Reading an antibody interface with a Metallosphaera DUF3211 protein

The starting design is an antibody Fv that sits across a helix and a neighboring strand-and-loop region of its target, a DUF3211 domain-containing protein from Metallosphaera. All structures and effects described here come from computation, with no experimental measurement.

Target sequence: MILELSVGTSHDVESLRIILSDPYFVLPAIFPSIKELKILGGSFQGYANYLGIEHEVSGNIYISKNEVTYPFTLSKGKNLGAGKLTFYLTPGRVLIRLEYEGWMERLAGGLLRGWVKKFSNDLEEKVRMERIKRKI

Starting design: VH: EVQLVQSGAEVKKPGESLKISCKGSGYTFTSYQIGWVRQMPGKGLEWMGIIDLSNSKTRYSPSFQGQVTISADKSISTAYLQWSSLKASDTAMYYCARGDPSLGLGVEFDYWGQGTLVTVSS VL: QSVLTQPPSVSGAPGQRVTISCTGSSSKFNDFLDVHWYQQLPGTAPKLLIYGNDERPSGVPDRFSGSKSGTSASLAITGLQSEDEADYYCQSIGNDGTILVFGGGTKLTVL

Co-folded model of the target and the binder:
Amino acid sequence: MILELSVGTSHDVESLRIILSDPYFVLPAIFPSIKELKILGGSFQGYANYLGIEHEVSGNIYISKNEVTYPFTLSKGKNLGAGKLTFYLTPGRVLIRLEYEGWMERLAGGLLRGWVKKFSNDLEEKVRMERIKRKI
Amino acid sequence: EVQLVQSGAEVKKPGESLKISCKGSGYTFTSYQIGWVRQMPGKGLEWMGIIDLSNSKTRYSPSFQGQVTISADKSISTAYLQWSSLKASDTAMYYCARGDPSLGLGVEFDYWGQGTLVTVSS
Amino acid sequence: QSVLTQPPSVSGAPGQRVTISCTGSSSKFNDFLDVHWYQQLPGTAPKLLIYGNDERPSGVPDRFSGSKSGTSASLAITGLQSEDEADYYCQSIGNDGTILVFGGGTKLTVL
């Protein structure tokens, strides 16, 4: 499944790239139940829960001038789901793309799409607050 | 045949403790979830919480967090709902229901217990 | 407390079609999530009637059907029979994925 959202922004591309490449800012928004989040180089690992169904979340963070990409895997035992969250950054606009398939595609994909949509609606204000906190 | 058999009706006073049970049979108990649902007299269904029997992890409705305890004994295929101190407002029918996490459609309750009526009065 | 809104009652004559709506609050309901339906006959436990928006469990007649569009789901009953007189509940997951939510229920009266 795929979700694409286009969001207008007053924030510059550089500030957006810095903030959206921070997994501690992004991952709790798209995995609200994430626990034990660990970042190692360009990789991340954690655990999330859907109504008692605990599973692992792992992935990587790739950053370019105008793009931040979070490929990730959901796993419970041998069951795997593959996803990718991408931010395309242009002056005045962020395009957010979410892809997900595999394990629990309807439930996990539905939850992820809902959480990404909420994040997109809150993006302008959340980035504003984060820039104040980081003095950027 | 999948069955969920609940413990019998209870008449209690405010402040008393209570533990009611839900025994599953006819399926692999540890492969499913058990949810608890309250129905107050003349009212609708309210989800109280759920336990995943594969890992014993629980989730509670915010309205019931800290008000009840959900647990299980896997060796006898039984889930429990427990109050440490009952209130008159706990008077209701309580259902257990089986959720199948393998379908990936959310949590749908495919089999239900017969219900346990709890009456709490002075 | 209901994130999912259902009409309190609906009625129909034998043989007719009725529908029961289930509408999610935009702030508390995620329109990408599936809706399930339950029938509760008087004095009995609920029974799963429709799951995954439109799937029928074994043993449920095909005169019961479900559909979903955006934040709104619908249960349709055709060829209405007196035994269909019951309470009907929709159910889904809350928008943060941490709670289950039932609709307030709809009493169906067969005239």

The prefixes H: and L: mark the binder's heavy and light chains, and target residues have no prefix. Numbering runs sequentially along each chain.

Target L51 is surrounded by H:W47, H:I50, H:R59, H:V107, L:I93 and L:L100. CDR-L1 lies against the helix around G110 and G114, while salt bridges join L:D34 to R106 and H:D52 to K76. Each variant is made from, and compared with, the best design so far, called the template.

Variant 1. L:F32 in CDR-L1 rests on G110, R113 and G114. What does L:F32D do? Prediction: the modelled interaction gets weaker, and the template stays. No reliable pose emerges, but glycines leave a helix surface open to a flat ring, which a small, charged aspartate probably covers poorly.

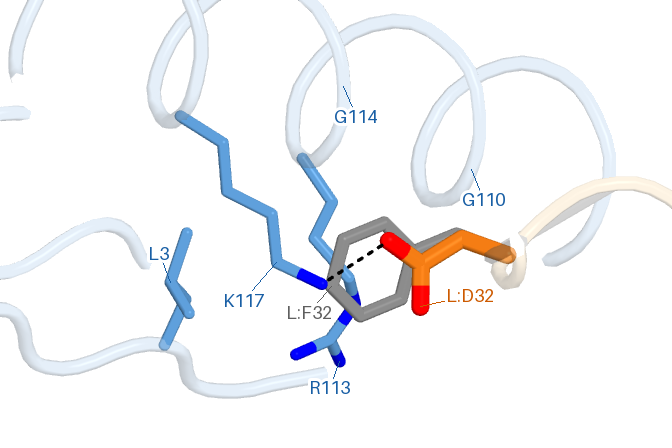
L:F32D near L3, G110, R113, G114 and K117, with the old side chain gray, the new one orange and target residues blue. Only one of the repeated predictions is pictured each time, with dashes for its possible hydrogen bonds; the text counts only contacts that most of the models share.

Variant 2. L:L100 in CDR-L3 lies against L51. How does L:L100Q fare? Prediction: a large loss of affinity is expected, so leucine stays. The variant cannot be placed with confidence. A polar amide is plausibly a poor fit in the hydrophobic cluster around L51.

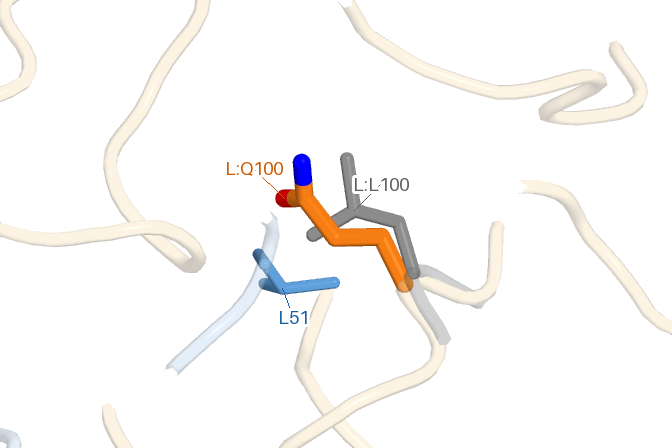
L:L100Q beside target L51, with the variant overlaid on the earlier design's pose.

Variant 3. L:N30 in CDR-L1 only grazes G110, L111 and G114. What follows from L:N30L? Prediction: the variant is predicted to bind far more weakly and is set aside. Its pose is uncertain, and such light contacts do not explain the effect. Asparagine may help shape the loop.

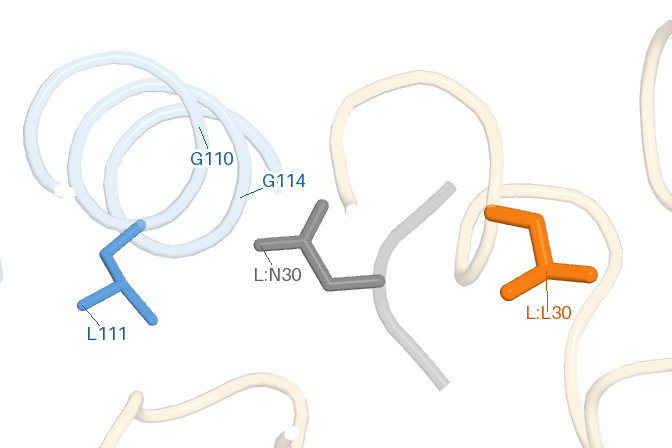
L:N30L near target G110, L111 and G114, with the variant overlaid on the earlier design's pose.

Variant 4. L:L33 in CDR-L1 contacts G110 and L111. What happens with L:L33I? Prediction: the replacement is expected to reduce affinity and is dropped. There is no dependable pose to inspect, though isoleucine branches closer to the backbone and may fit the helix less well.

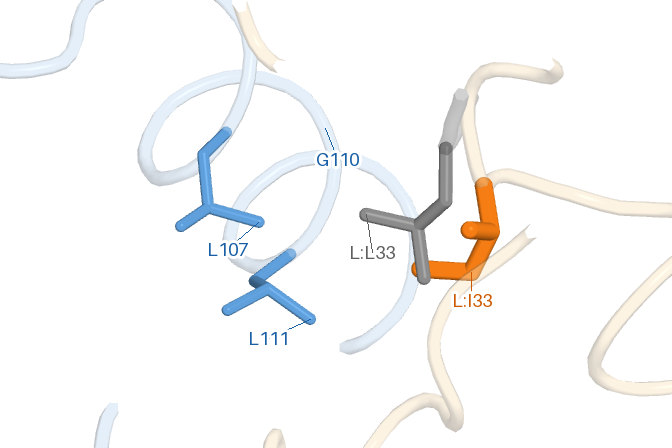
L:L33I beside target L107, G110 and L111.

Variant 5. H:Q33 in CDR-H1 hydrogen bonds to the L51 backbone and touches I53. What does H:Q33Y bring? Prediction: modelled binding is about the same, and the template stays. Tyrosine keeps the I53 contact without the hydrogen bond, while L:F32 reaches K117. The gains and losses may cancel.

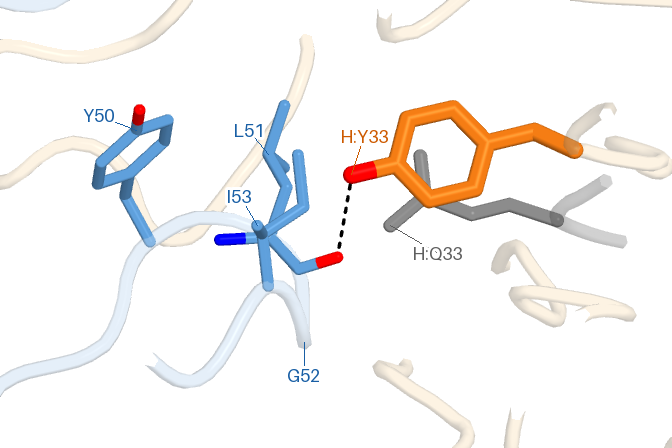
H:Q33Y beside target Y50, L51, G52 and I53.

Variant 6. H:G104 in CDR-H3 shares a backbone hydrogen bond with L107, and L:D31 in CDR-L1 just brushes K117. How do H:G104D and L:D31E fare together? Prediction: a predicted gain in affinity makes this the template. H:D104 keeps the L107 bond, lies against M104, E105 and R106, and hydrogen bonds to the E105 backbone. The longer L:E31 forms a salt bridge with K117, which L:F32 also touches. Either replacement, or both, could be responsible.

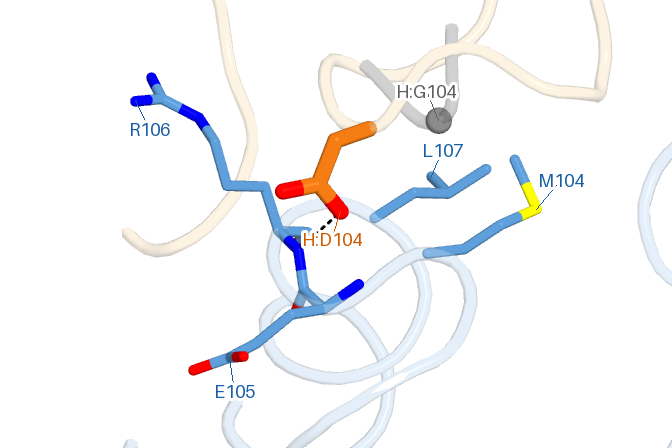
H:G104D beside target M104, E105, R106 and L107.

Variant 7. H:D104 now contacts the stretch from M104 to L107, and L:L33 rests on G110 and L111. What comes of H:D104G with L:L33D? Prediction: the pair is predicted to destabilize the complex greatly and is discarded. No trustworthy pose results. Placing a charge against L111 is probably costly, but that effect cannot be separated from the return to glycine.

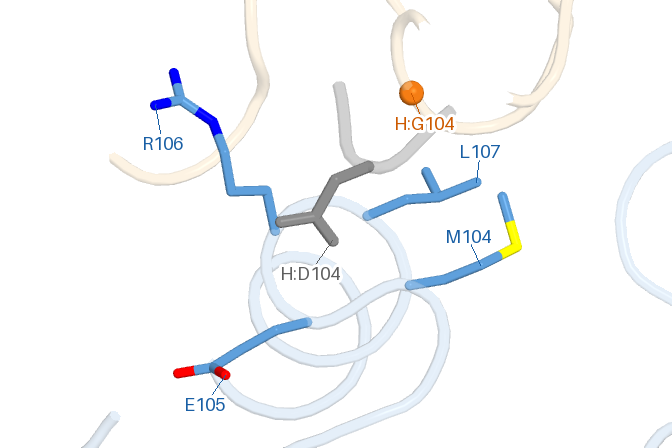
H:D104G near target M104, E105, R106 and L107, with the variant overlaid on the earlier design's pose.

Variant 8. H:I50 in CDR-H2 contacts L51, while L:G97 in CDR-L3 skims Y50, L51, L111 and W115. What do H:I50M and L:G97L do together? Prediction: the modelled interaction gets weaker, and neither is kept. L:L97 meets L111 and W115, and H:K57 gains a salt bridge with E54, but H:M50 has no lasting target contact and H:D104 stops packing against E105. A looser enclosure of L51 may outweigh the additions, although neither replacement is tested alone.

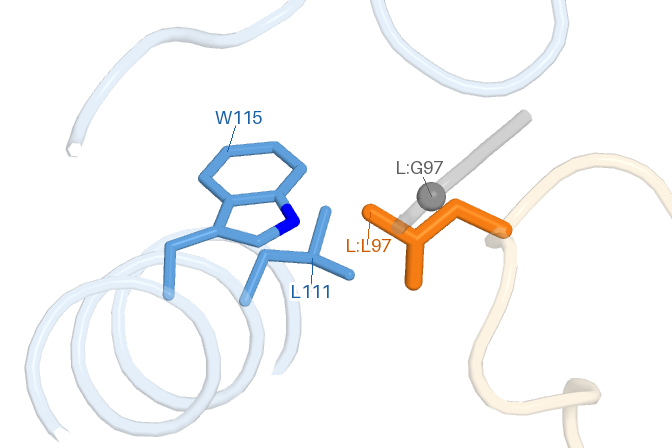
L:G97L beside target L111 and W115.

Variant 9. H:N55 in CDR-H2 has only glancing contact with G52 and E54. What is the effect of H:N55L? Prediction: expected affinity is essentially unchanged, so asparagine stays. Leucine reaches I53, but H:Q33 and H:P101 lose their contact with it, and the salt bridge from H:D52 to K76 disappears. The new contact seems merely to displace existing ones.

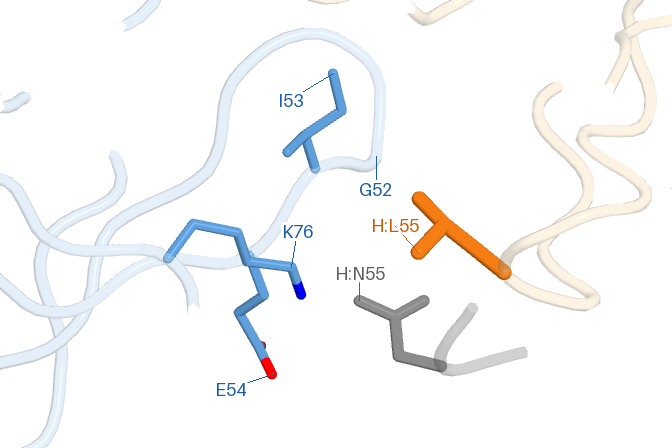
H:N55L beside target G52, I53, E54 and K76.

Variant 10. H:D104 lies along M104, E105 and R106 and bonds to the backbones of E105 and L107. What happens when H:D104K reverses its charge? Prediction: the variant is predicted to bind about as tightly, and the template stays. Lysine touches E105 and makes backbone hydrogen bonds with E105 and R106. H:P101 also bonds to W103, and L:D34 gains packing against R106. A negative charge therefore appears unnecessary here.

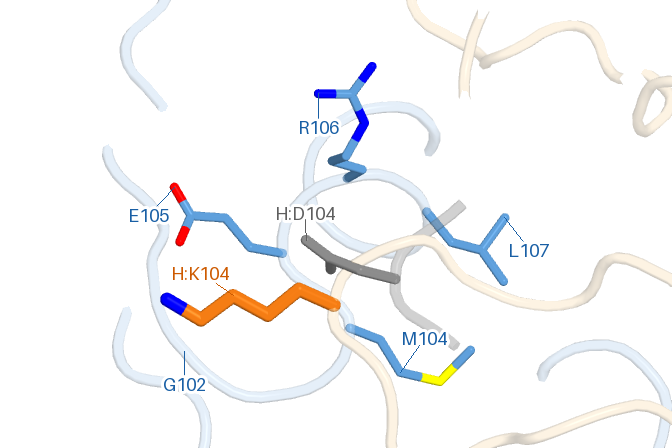
H:D104K beside target G102, M104, E105, R106 and L107.

Variant 11. In the current template, L:F32 covers L3, G110, R113, G114 and K117. How does L:F32D fare in this setting? Prediction: it is expected to reduce affinity, and phenylalanine stays. Aspartate forms salt bridges with R113 and K117 and still touches G110, but gives up L3 and G114. Elsewhere, H:P101 bonds to W103 and H:D104 loses packing against E105. Charged groups pay to shed water, so the salt bridges probably cannot make up for the ring.

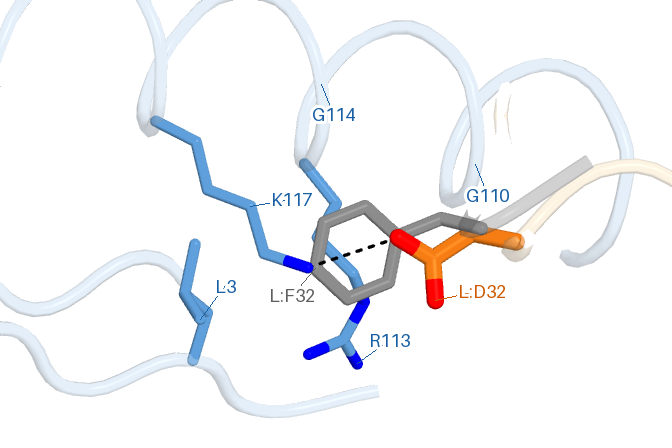
L:F32D beside target L3, G110, R113, G114 and K117.

Variant 12. H:E108 in CDR-H3 has no persistent target contact, and L:F32 covers the same patch as before. What does H:E108P with L:F32D give? Prediction: a predicted loss of affinity leaves the template in place. Proline makes no lasting contact either, L:D32 repeats its salt bridges, and H:D104 gains a hydrogen bond to the L107 backbone. Since L:F32D alone gives a similar result, the missing ring is the likely cause.

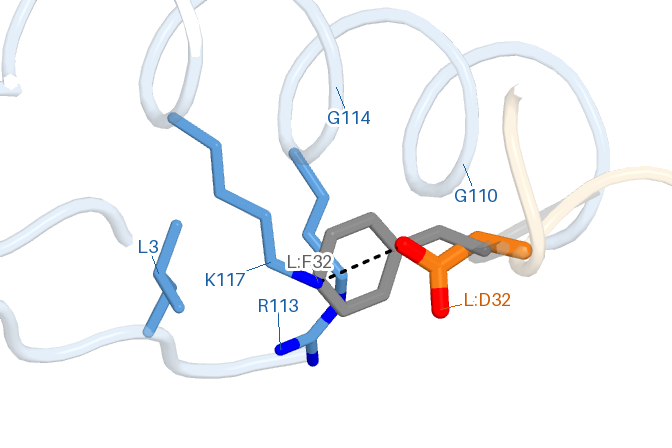
L:F32D in the paired variant, beside target L3, G110, R113, G114 and K117.

Variant 13. H:L105 in CDR-H3 leans on R106. What follows from H:L105Y? Prediction: the variant is predicted to bind more tightly and becomes the template. Tyrosine also lies against R106, the H:P101 backbone bonds to W103, and L:I93 reaches L111. H:D104 loses packing against E105, and L:N30 loses a hydrogen bond it had by now formed with the G110 backbone. An aromatic ring may suit arginine's flat, positive group better than leucine does.

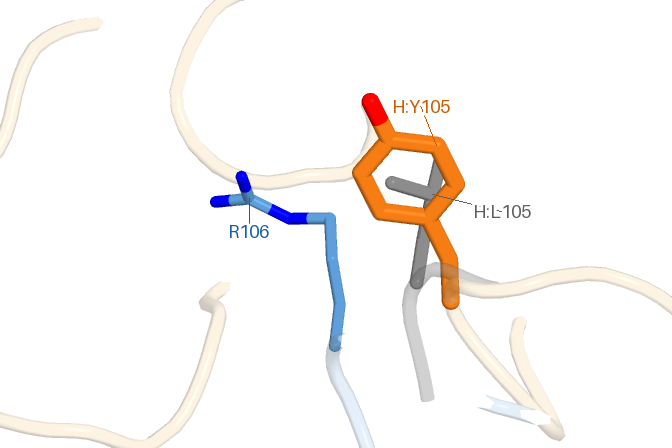
H:L105Y beside target R106.

Variant 14. H:G106 in CDR-H3 scarcely meets M104 and L107. What does H:G106V do? Prediction: it is predicted to destabilize the complex, so glycine stays. Valine contacts L107 and L:N30 regains its bond to G110, but hydrogen bonds from H:S54 to K76, H:P101 to W103 and H:D104 to R106 are lost. The branched side chain may shift the loop.

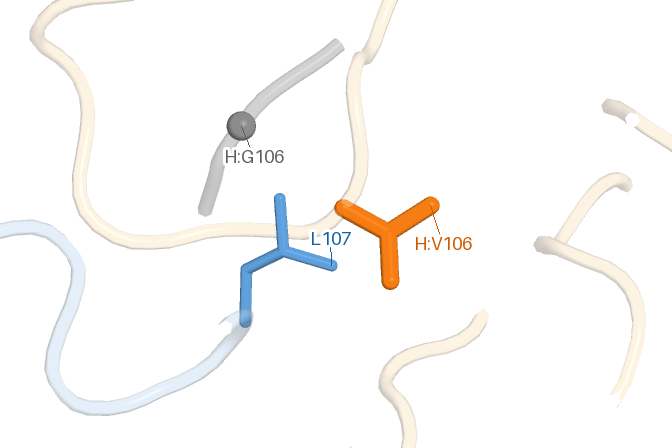
H:G106V beside target L107, with the old binder overlaid on the new pose.

Variant 15. H:Q33 now touches I53 without its initial hydrogen bond to L51. How does H:Q33L fare? Prediction: the modelled interaction gets much stronger, and this becomes the template. Leucine keeps the I53 contact, H:K57 settles against E54 and H:R59 against G52, while L:L33 leaves G110. A medium-sized hydrophobic side chain probably matches I53 better than polar glutamine or bulky tyrosine, though tyrosine was tried on an earlier template.

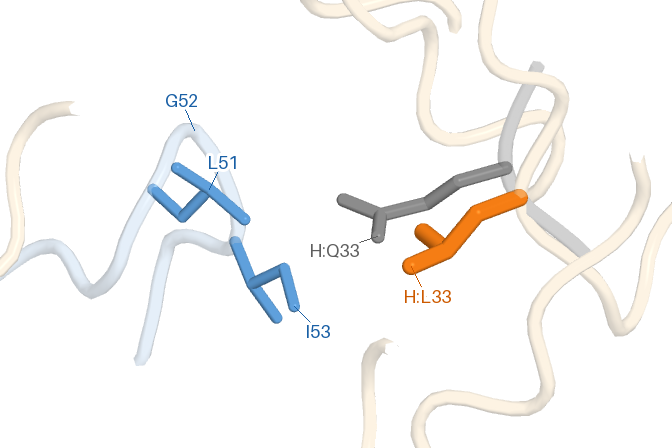
H:Q33L beside target L51, G52 and I53.

Variant 16. H:Y105 rests against R106. What comes of H:Y105R? Prediction: the variant is predicted to bind more weakly, and tyrosine stays. Arginine gives up the R106 packing and forms a backbone hydrogen bond with L107, while H:D104 loses its own. L:L33 regains G110, and the L:G52 backbone bonds to R106. Exchanging a ring for a positive charge near R106 plausibly outweighs these additions.

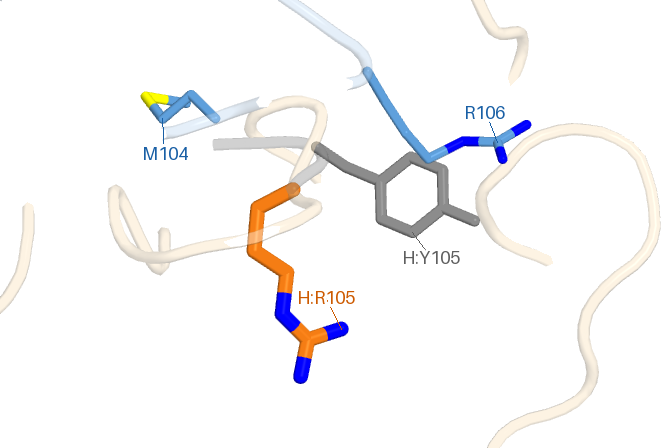
H:Y105R beside target M104 and R106.

The best design overall is variant 15, which carries H:Q33L, H:G104D, H:L105Y and L:D31E. It is predicted to bind far more tightly than the start, and its interface is modelled with confidence.

Final design: VH: EVQLVQSGAEVKKPGESLKISCKGSGYTFTSYLIGWVRQMPGKGLEWMGIIDLSNSKTRYSPSFQGQVTISADKSISTAYLQWSSLKASDTAMYYCARGDPSLDYGVEFDYWGQGTLVTVSS VL: QSVLTQPPSVSGAPGQRVTISCTGSSSKFNEFLDVHWYQQLPGTAPKLLIYGNDERPSGVPDRFSGSKSGTSASLAITGLQSEDEADYYCQSIGNDGTILVFGGGTKLTVL

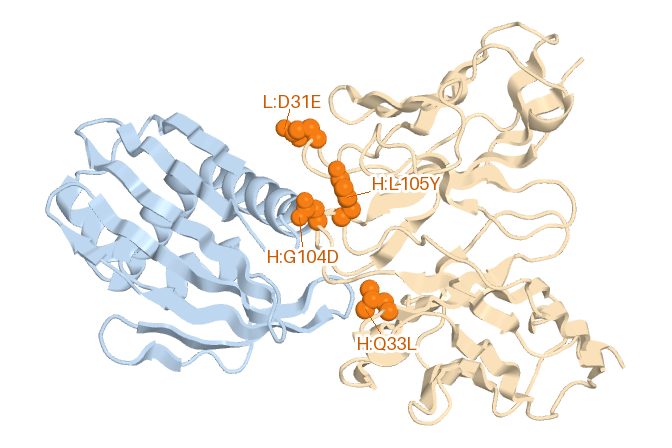
The whole final complex, with the target pale blue, the binder pale orange and side chains that differ from the start as orange spheres.

Against this target, the predictions favor hydrophobic cover for L51 and I53, with leucine at H:33 and L:100 alongside H:W47, H:V107 and L:I93. On the helix, they favor phenylalanine at L:32 over the glycines, leucine at L:33 against L111, and tyrosine at H:105 against R106. The best design also pairs L:E31 with K117, L:D34 with R106 and H:D52 with K76, although none of these salt bridges is tested alone. Position H:104 makes backbone hydrogen bonds and accepts either aspartate or lysine.

The predictions disfavor putting a polar residue at L:100, trading the L:32 ring for salt bridges, and placing arginine at H:105. They also favor keeping L:N30 and H:G106, where light contact with the target does not mean that a hydrophobic replacement will fit.